Editing a minibinder against an HrpB1 family protein

The starting design was a 67-residue minibinder that laid two helices and a tail across its target, an HrpB1 family type III secretion system apparatus protein from Burkholderiaceae. All structures and changes in binding described here were computed, not measured.

Target sequence: MDVLKDRPQCPSGVVGAIVDLVRVALARAGTPQQVDIDDLEHLVEGLHLLRPDSAEFAFFDGWLHMVRQEWSEAEWLFRDLVERSVCVPASKGMLLQCLKARQEVGWQEEARTLLEEGGNKDVERLAKVLLASEELKQAVATAKRTGHFVAPDSALAFENGAHAEDSVADATPSPSSSDMLLTMQYMRV

Starting design: MFELFFFFFVVDELIELAREYPRSRDDKHDGDDDDDDKKEFYRLIRQLMKALGKFFKNFFKDIRIRL

Predicted starting complex, target first:
């Protein structure tokens, strides 16, 4: 085409504004203020037409797959972006989420590899939380059979500095226990 | 309904664990050991929920796309 006509004629300010609109709209997916996902897909197609050489706009294609719960497609795409160092560290965070959503065999090892690569504290924290939550799920299943809860090492590593809400709520209910119980009661039904 | 949000997916798993574990223990026996196990479990759940909440609030703001 000029076929490759995606000549860089469109001003960068206009392209940047479209990028900002897509990012904000995708962040609202699943909320009452969400926009039509097909419209966002068309905007992303437009970005690709305006800048066909930009590998970074594929990040939005992966995000659209996640919104549509197309986890295999999203995982494949974010893995490719991570391998090419495109939109890192954000692509690593997206890949971790896809790995957890799919939970295909070996996903924990891949998440641990991403954790060990390091490079961003938020991505490392997400990897640790996802791995610890899975081990906590296993510890609860084991406790149902044995009668004893054994805290998994990965969860203990999250800092034992949570206070002690236990504190012994004296006459007054402990605020920390109350926060947890209120959340559980609200979600019970 | 919120199954579109992977963050809420993990939060829902943690909430379900928080409901499930105490209920299964309340089915019963008595015992002080059980109270210590519950305190540890709730502490860990709370730490994981805080970490997810922090990540959830900030992740989308930090996404940067180069033009």
């Amino acid at each position: 085409m000029d076929v490759l006509k995606d000549r860089p004629q469109c001003p960068s300010g206009v392209v940047g504004a479209i990028v900002d609109l897509v990012r904000v709209a995708l962040a609202r997916a699943g909320t009452p203020q969400q926009v039509d996902i097909d419209d966002l897909e068309h905007l992303v197609e437009g970005l690709h037409l305006l800048r066909p050489d930009s590998a970074e706009f594929a990040f939005f294609d992966g995000w659209l797959h996640m919104v549509r719960q197309e986890w295999s497609e999203a995982e494949w795409l974010f893995r490719d972006l991570v391998e090419r160092s495109v939109c890192v560290p954000a692509s690593k965070g997206m890949l971790l989420q896809c790995l957890k959503a799919r939970q295909e065999v070996g996903w924990q090892e891949e998440a641990r590899t991403l954790l060990e690569e390091g490079g961003n504290k938020d991505v490392e924290r997400l990897a640790k939380v996802l791995l610890a939550s899975e081990e906590l799920k296993q510890a609860v299943a084991t406790a149902k059979r044995t009668g004893h809860f054994v805290a998994p090492d990965s969860a203990l590593a999250f800092e034992n500095g949570a206070h002690a809400e236990d504190s012994v709520a004296d006459a007054t209910p402990s605020p920390s226990s109350s926060d947890m119980l209120l959340t559980m009661q609200y979600m019970r039904v | 309904m919120f199954e579109l949000f992977f963050f809420f997916f993990v939060v829902d798993e943690l909430i379900e664990l928080a409901r499930e574990y105490p209920r299964s223990r309340d089915d019963k026996h008595d015992g002080d050991d059980d109270d210590d196990d519950k305190k540890e479990f709730y502490r860990l759940i709370r730490q994981l929920m805080k970490a997810l909440g922090k990540f959830f609030k900030n992740f989308f703001k930090d996404i940067r796309i180069r033009l």

The binder's first helix ran past target residues K100, L130 and V140. Its second set F41, L44, I45, L48 and L52 against a largely nonpolar stretch from the target's V129 to F158, then brought F55 and F59 toward the target's L126 and M94. The tail rested near the target's V19 and F57. This design was the current lead at the outset.

The first step changed D to N at position 37, L to Y at position 44 and L to E at position 52, and was predicted to be very harmful. No reliable pose emerged. Binder residues D37 and L44 had both contacted the target's F149, while L52 had covered its V129. A charge against valine or a crowding tyrosine could have been responsible, but the edits were not separated.

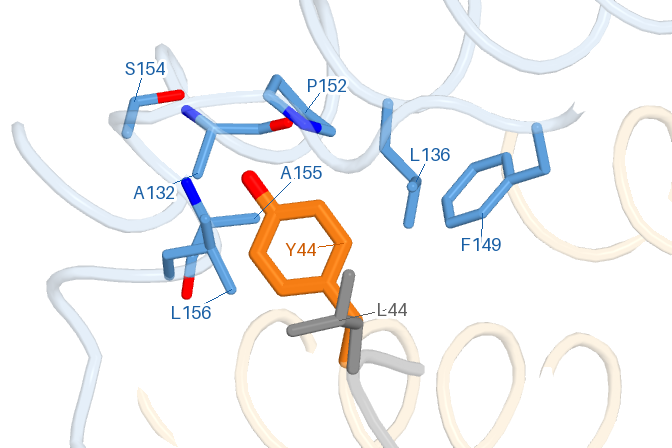
L to Y at position 44 near target L136, F149 and A155, with the old side chain gray, the new one orange and target residues blue. Dashes in these pictures mark polar contacts in a single prediction; the discussion ignores those that don't recur across predictions.

Changing F to Y at position 5 and R to Q at position 66 was predicted to be harmless, leaving the current lead in place. Either ring at position 5 only grazed the target's A29. The glutamine gave up arginine's salt bridge and backbone hydrogen bond to target E56, but the pose shifted and binder D12 paired with target R188, perhaps compensating.

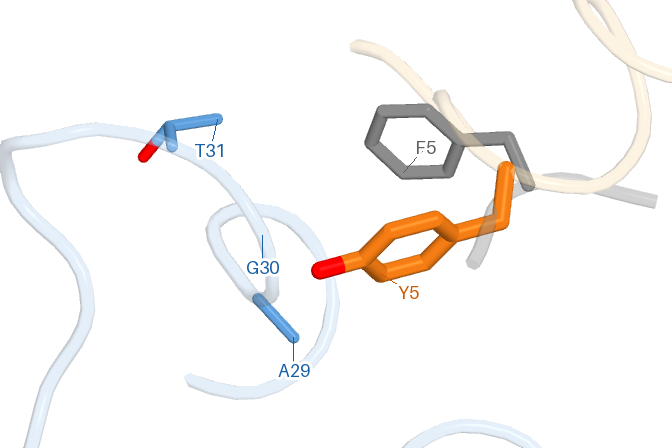
F to Y at position 5 beside target A29, G30 and T31.

Next came R to Y at positions 19 and 43, with no real change predicted. Neither arginine had done much at the interface. In a shifted pose, binder Y19 lay against target L181 and hydrogen-bonded to Q185, and binder Y43 leaned on target E159. Contacts elsewhere came and went, and the edits were not kept.

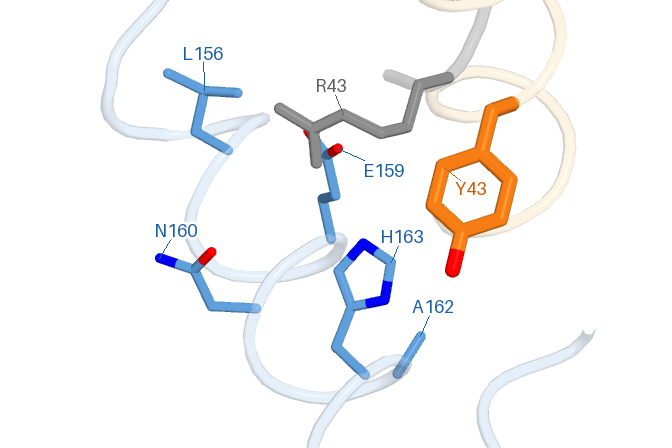
R to Y at position 43 near target L156, E159 and H163.

R to E at position 19, with Y to Q at position 42, was also predicted to be harmless and was set aside. Neither position held a lasting contact before or after, which probably explains why even a charge reversal was tolerated.

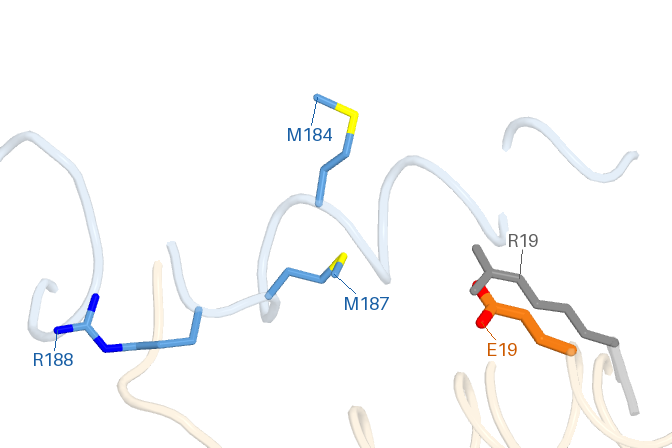
R to E at position 19 near target M184, M187 and R188.

The following step combined E to R at position 3 with F to M at positions 6 and 60. Its predicted effect was neutral, so the current lead stood. Binder R3 reached the target's R188. Position 6 kept target Q97 while trading M66 for K100, and position 60 moved from target W63 to A27. Flexible, nonpolar methionine apparently could stand in for these rings.

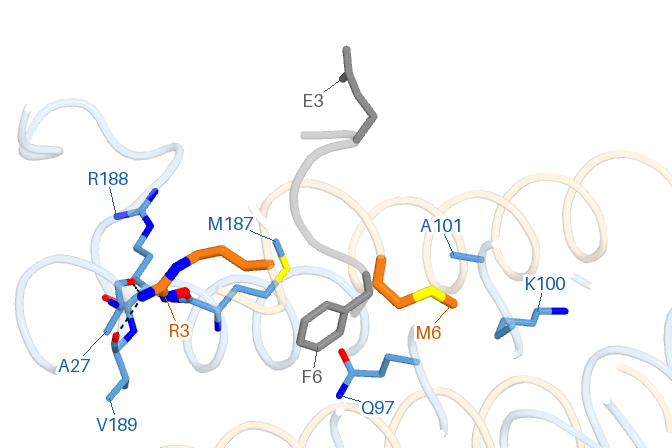
F to M at position 6 and E to R at position 3, with target Q97, K100 and R188.

Together, V to L at position 10 and I to K at positions 45 and 65 were predicted to be severely harmful. The complex had no dependable pose. Binder V10 had touched target K100 and L130, I45 had covered target L136, and I65 had nestled among target V19, F57, F59 and F60. Burying a charge is costly, so the lysines were the likelier cause.

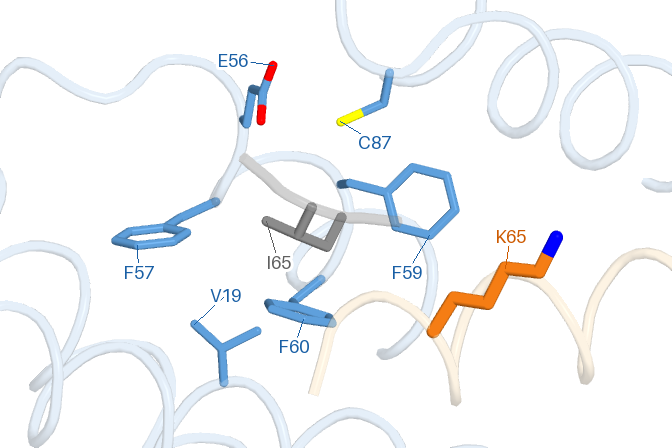
I to K at position 65 among target V19, F57, F59 and F60.

Pairing V to L at position 10 with L to I at position 17 was predicted to be helpful, and this design became the current lead. Binder L10 retained target K100 and L130, while I17 kept target K137 and V140 but left L136. The pose shifted, bringing binder P22 onto target A143 and K144 and breaking hydrogen bonds to the backbone of target G147 and F149. Reshaped nonpolar side chains may have seated the helix better, though neither edit could be credited alone. The result also strengthened the case against the earlier lysines.

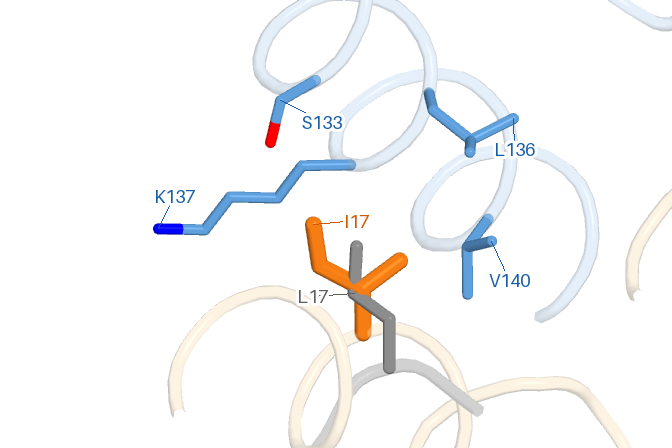
L to I at position 17 beside target S133, L136, K137 and V140.

On that background, F to Y at positions 5 and 55, with L to A at position 44, was predicted to be harmful. Binder Y5 lost the contact F5 now made with target Q69, while Y55 stayed on target D122 and L126. Binder L44 had rested on target A155 and E159, but alanine scarcely reached A155. That lost bulk was a plausible cause.

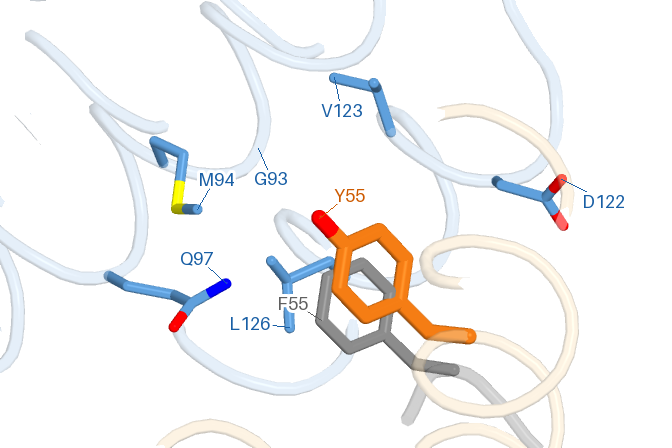
F to Y at position 55 near target Q97, D122 and L126.

A step with L to Q at position 4 and I to A at position 45 was predicted to be highly harmful. Position 4, previously free, met the target's S174. Alanine abandoned the target's L136, and in the altered pose binder L10 came off target K100 and L130. Removing a large nonpolar side chain may have unsettled both helices.

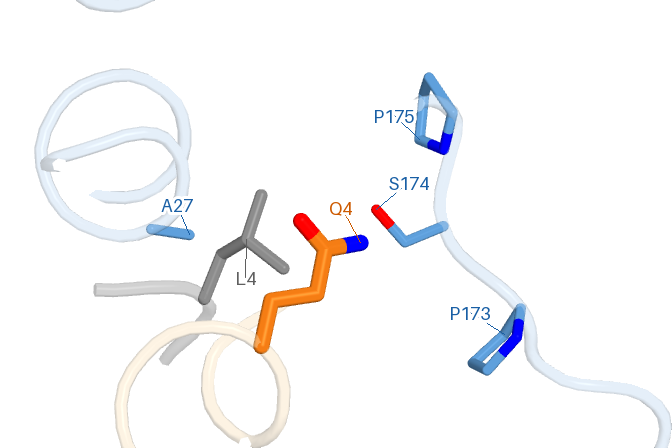
L to Q at position 4 near target P173, S174 and P175.

L to Y at position 10 and L to K at position 44 were predicted to be harmless but were not adopted. The tyrosine kept target L130 and hydrogen-bonded to Q97. The lysine moved from target A155 and E159 to L136 as the pose adjusted. Its long carbon chain may have supplied packing that alanine could not, so position 44 did not strictly require leucine.

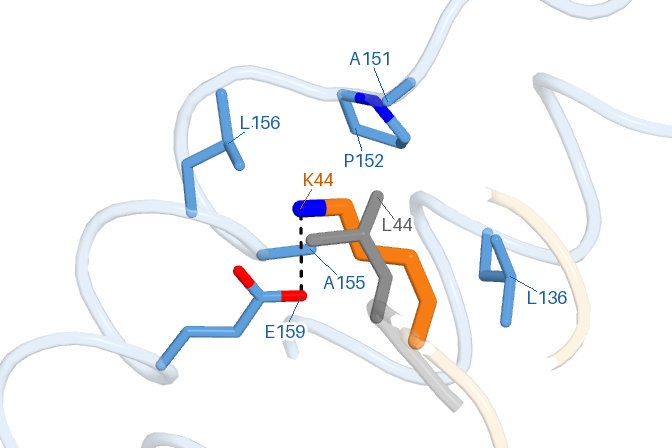
L to K at position 44 near target L136, A155 and E159.

Changing F to W at position 2, I to V at position 45 and K to N at position 57 was predicted to be very harmful. Binder F2 had contacted target A29 and V67 and shared a backbone hydrogen bond with A29, all of which tryptophan lost. Valine only brushed target L136, and position 57 lost a faint contact with target S174. Every replacement of I45 had now fared badly, though always in company.

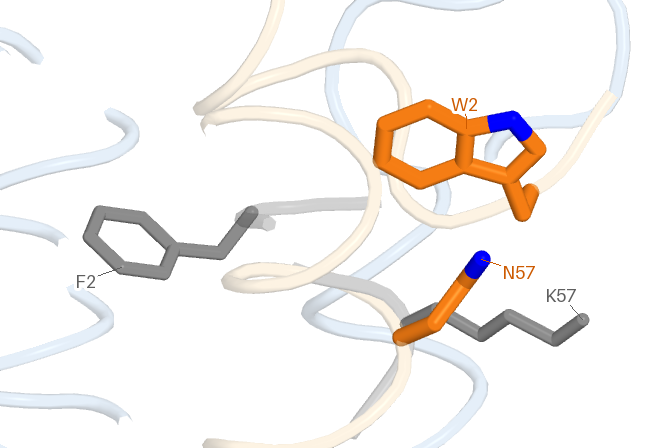
F to W at position 2 and K to N at position 57, with no target residue close enough to draw.

The prediction for K to L at position 57 with F to Y at position 59 was again strongly harmful. Leucine made no steady contact. Binder F59 had lain against target A90, G93, M94 and D122. Tyrosine kept packing on A90 and G93 and hydrogen-bonded to the backbone of A90 and M94. Its hydroxyl may have fitted poorly in this close space, although losing K57, as in the previous step, could also have mattered.

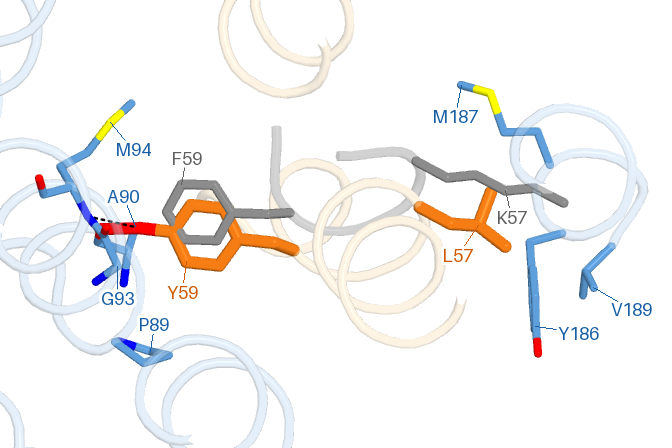
F to Y at position 59 and K to L at position 57, with target A90, G93 and M94.

I to S at position 15, A to F at position 18 and D to F at position 37 were together predicted to be very harmful. No credible pose was found. Binder I15 had contacted target Y186, A18 had no regular partner, and D37 just grazed target F149. Those modest contacts did not explain so large a loss, and the new rings may have disturbed the binder's own fold.

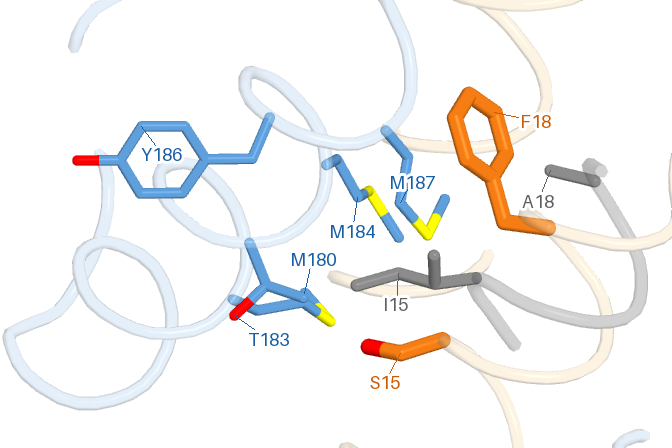
I to S at position 15 and A to F at position 18, near target M184, Y186 and M187.

The next step made M to S at position 1, F to Y at position 55 and F to M at position 59. It was predicted to be harmless, and the current lead was retained. Serine loosened the contact with target T31. Binder Y55 kept target D122 and L126, adding G93 and a hydrogen bond to Q97, while M59 settled on target P89 and A90. Position 59 thus seemed to accept another nonpolar side chain.

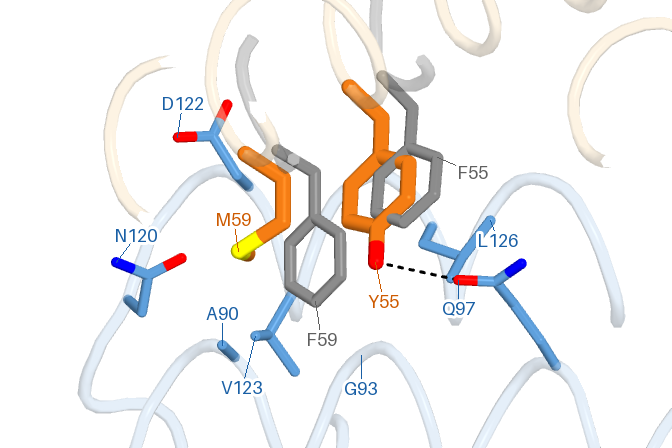
F to Y at position 55 and F to M at position 59, with target A90, Q97 and L126.

Little change was predicted for L to A at position 4, R to K at position 43 and F to Y at position 56, and none was carried forward. Position 4 remained free, and lysine preserved the salt bridge that R43 made with target E159 in the current lead. Binder Y56 turned a glancing contact with target Q97 into a hydrogen bond, without evident benefit.

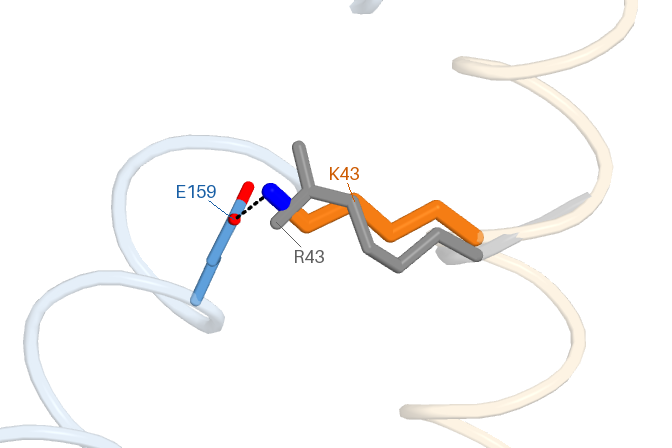
R to K at position 43 beside target E159.

F to L at position 2 with E to L at position 13 was predicted to be harmful. Binder L2 lost target A29 and V67, barely reaching A27. Binder L13 still touched target K100 but could not form glutamate's salt bridge, and binder L10 slipped off its partners. Either edit might have loosened the first helix.

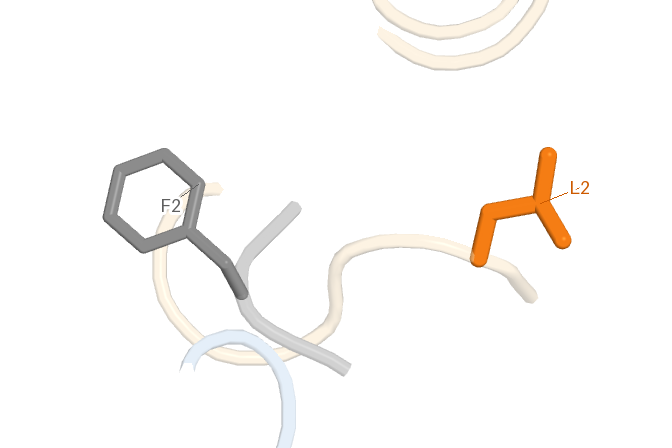
F to L at position 2, with no target residue close enough to draw.

R to K at position 43, A to Q at position 51 and L to I at position 67 were predicted to be helpful, and all were kept. Lysine this time lost the salt bridge to target E159, and binder I67 held target V15 and G16 but released F57. Binder Q51 preserved alanine's packing on target R125 and F158 and added a hydrogen bond to R125. An amide suits a site beside arginine, making this the likeliest source of the gain, although it was never tested alone.

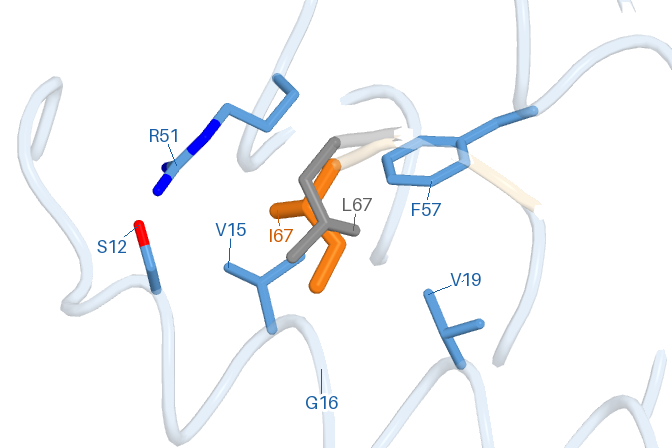
L to I at position 67 near target V15, G16 and F57.

That design was the best overall, with a confidently modelled interface and much better predicted binding than the start. It carried the new residues L10, I17, K43, Q51 and I67.

Final design: MFELFFFFFLVDELIEIAREYPRSRDDKHDGDDDDDDKKEFYKLIRQLMKQLGKFFKNFFKDIRIRI

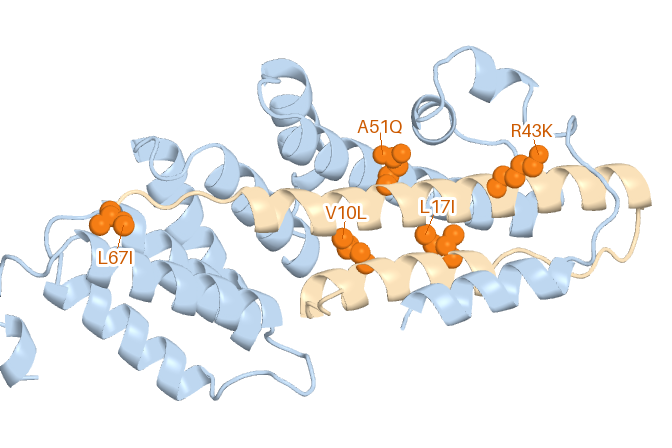
The final complex, with the target pale blue, the binder pale orange and side chains differing from the start as orange spheres.

For this target, the predictions favored a long nonpolar face. Binder L10 and I17 covered target L130 and V140, while F41, I45, L48 and L52 followed the surface from target F149 and L136 to V129. Binder position 44 seemed to need a long side chain, 55 accepted either phenylalanine or tyrosine, 59 took phenylalanine or methionine, and I65 filled the target's aromatic patch around F57. Polar partners suited the charged sites, with binder E13 at target K100 and Q51 at target R125. Because edits came in groups, the cautions are inferences: the predictions argued against shrinking position 45, putting charges at 45, 52 or 65, placing tyrosine at 59, and replacing F2, D37 or K57. Extra hydrogen bonds alone did not reliably improve predicted binding.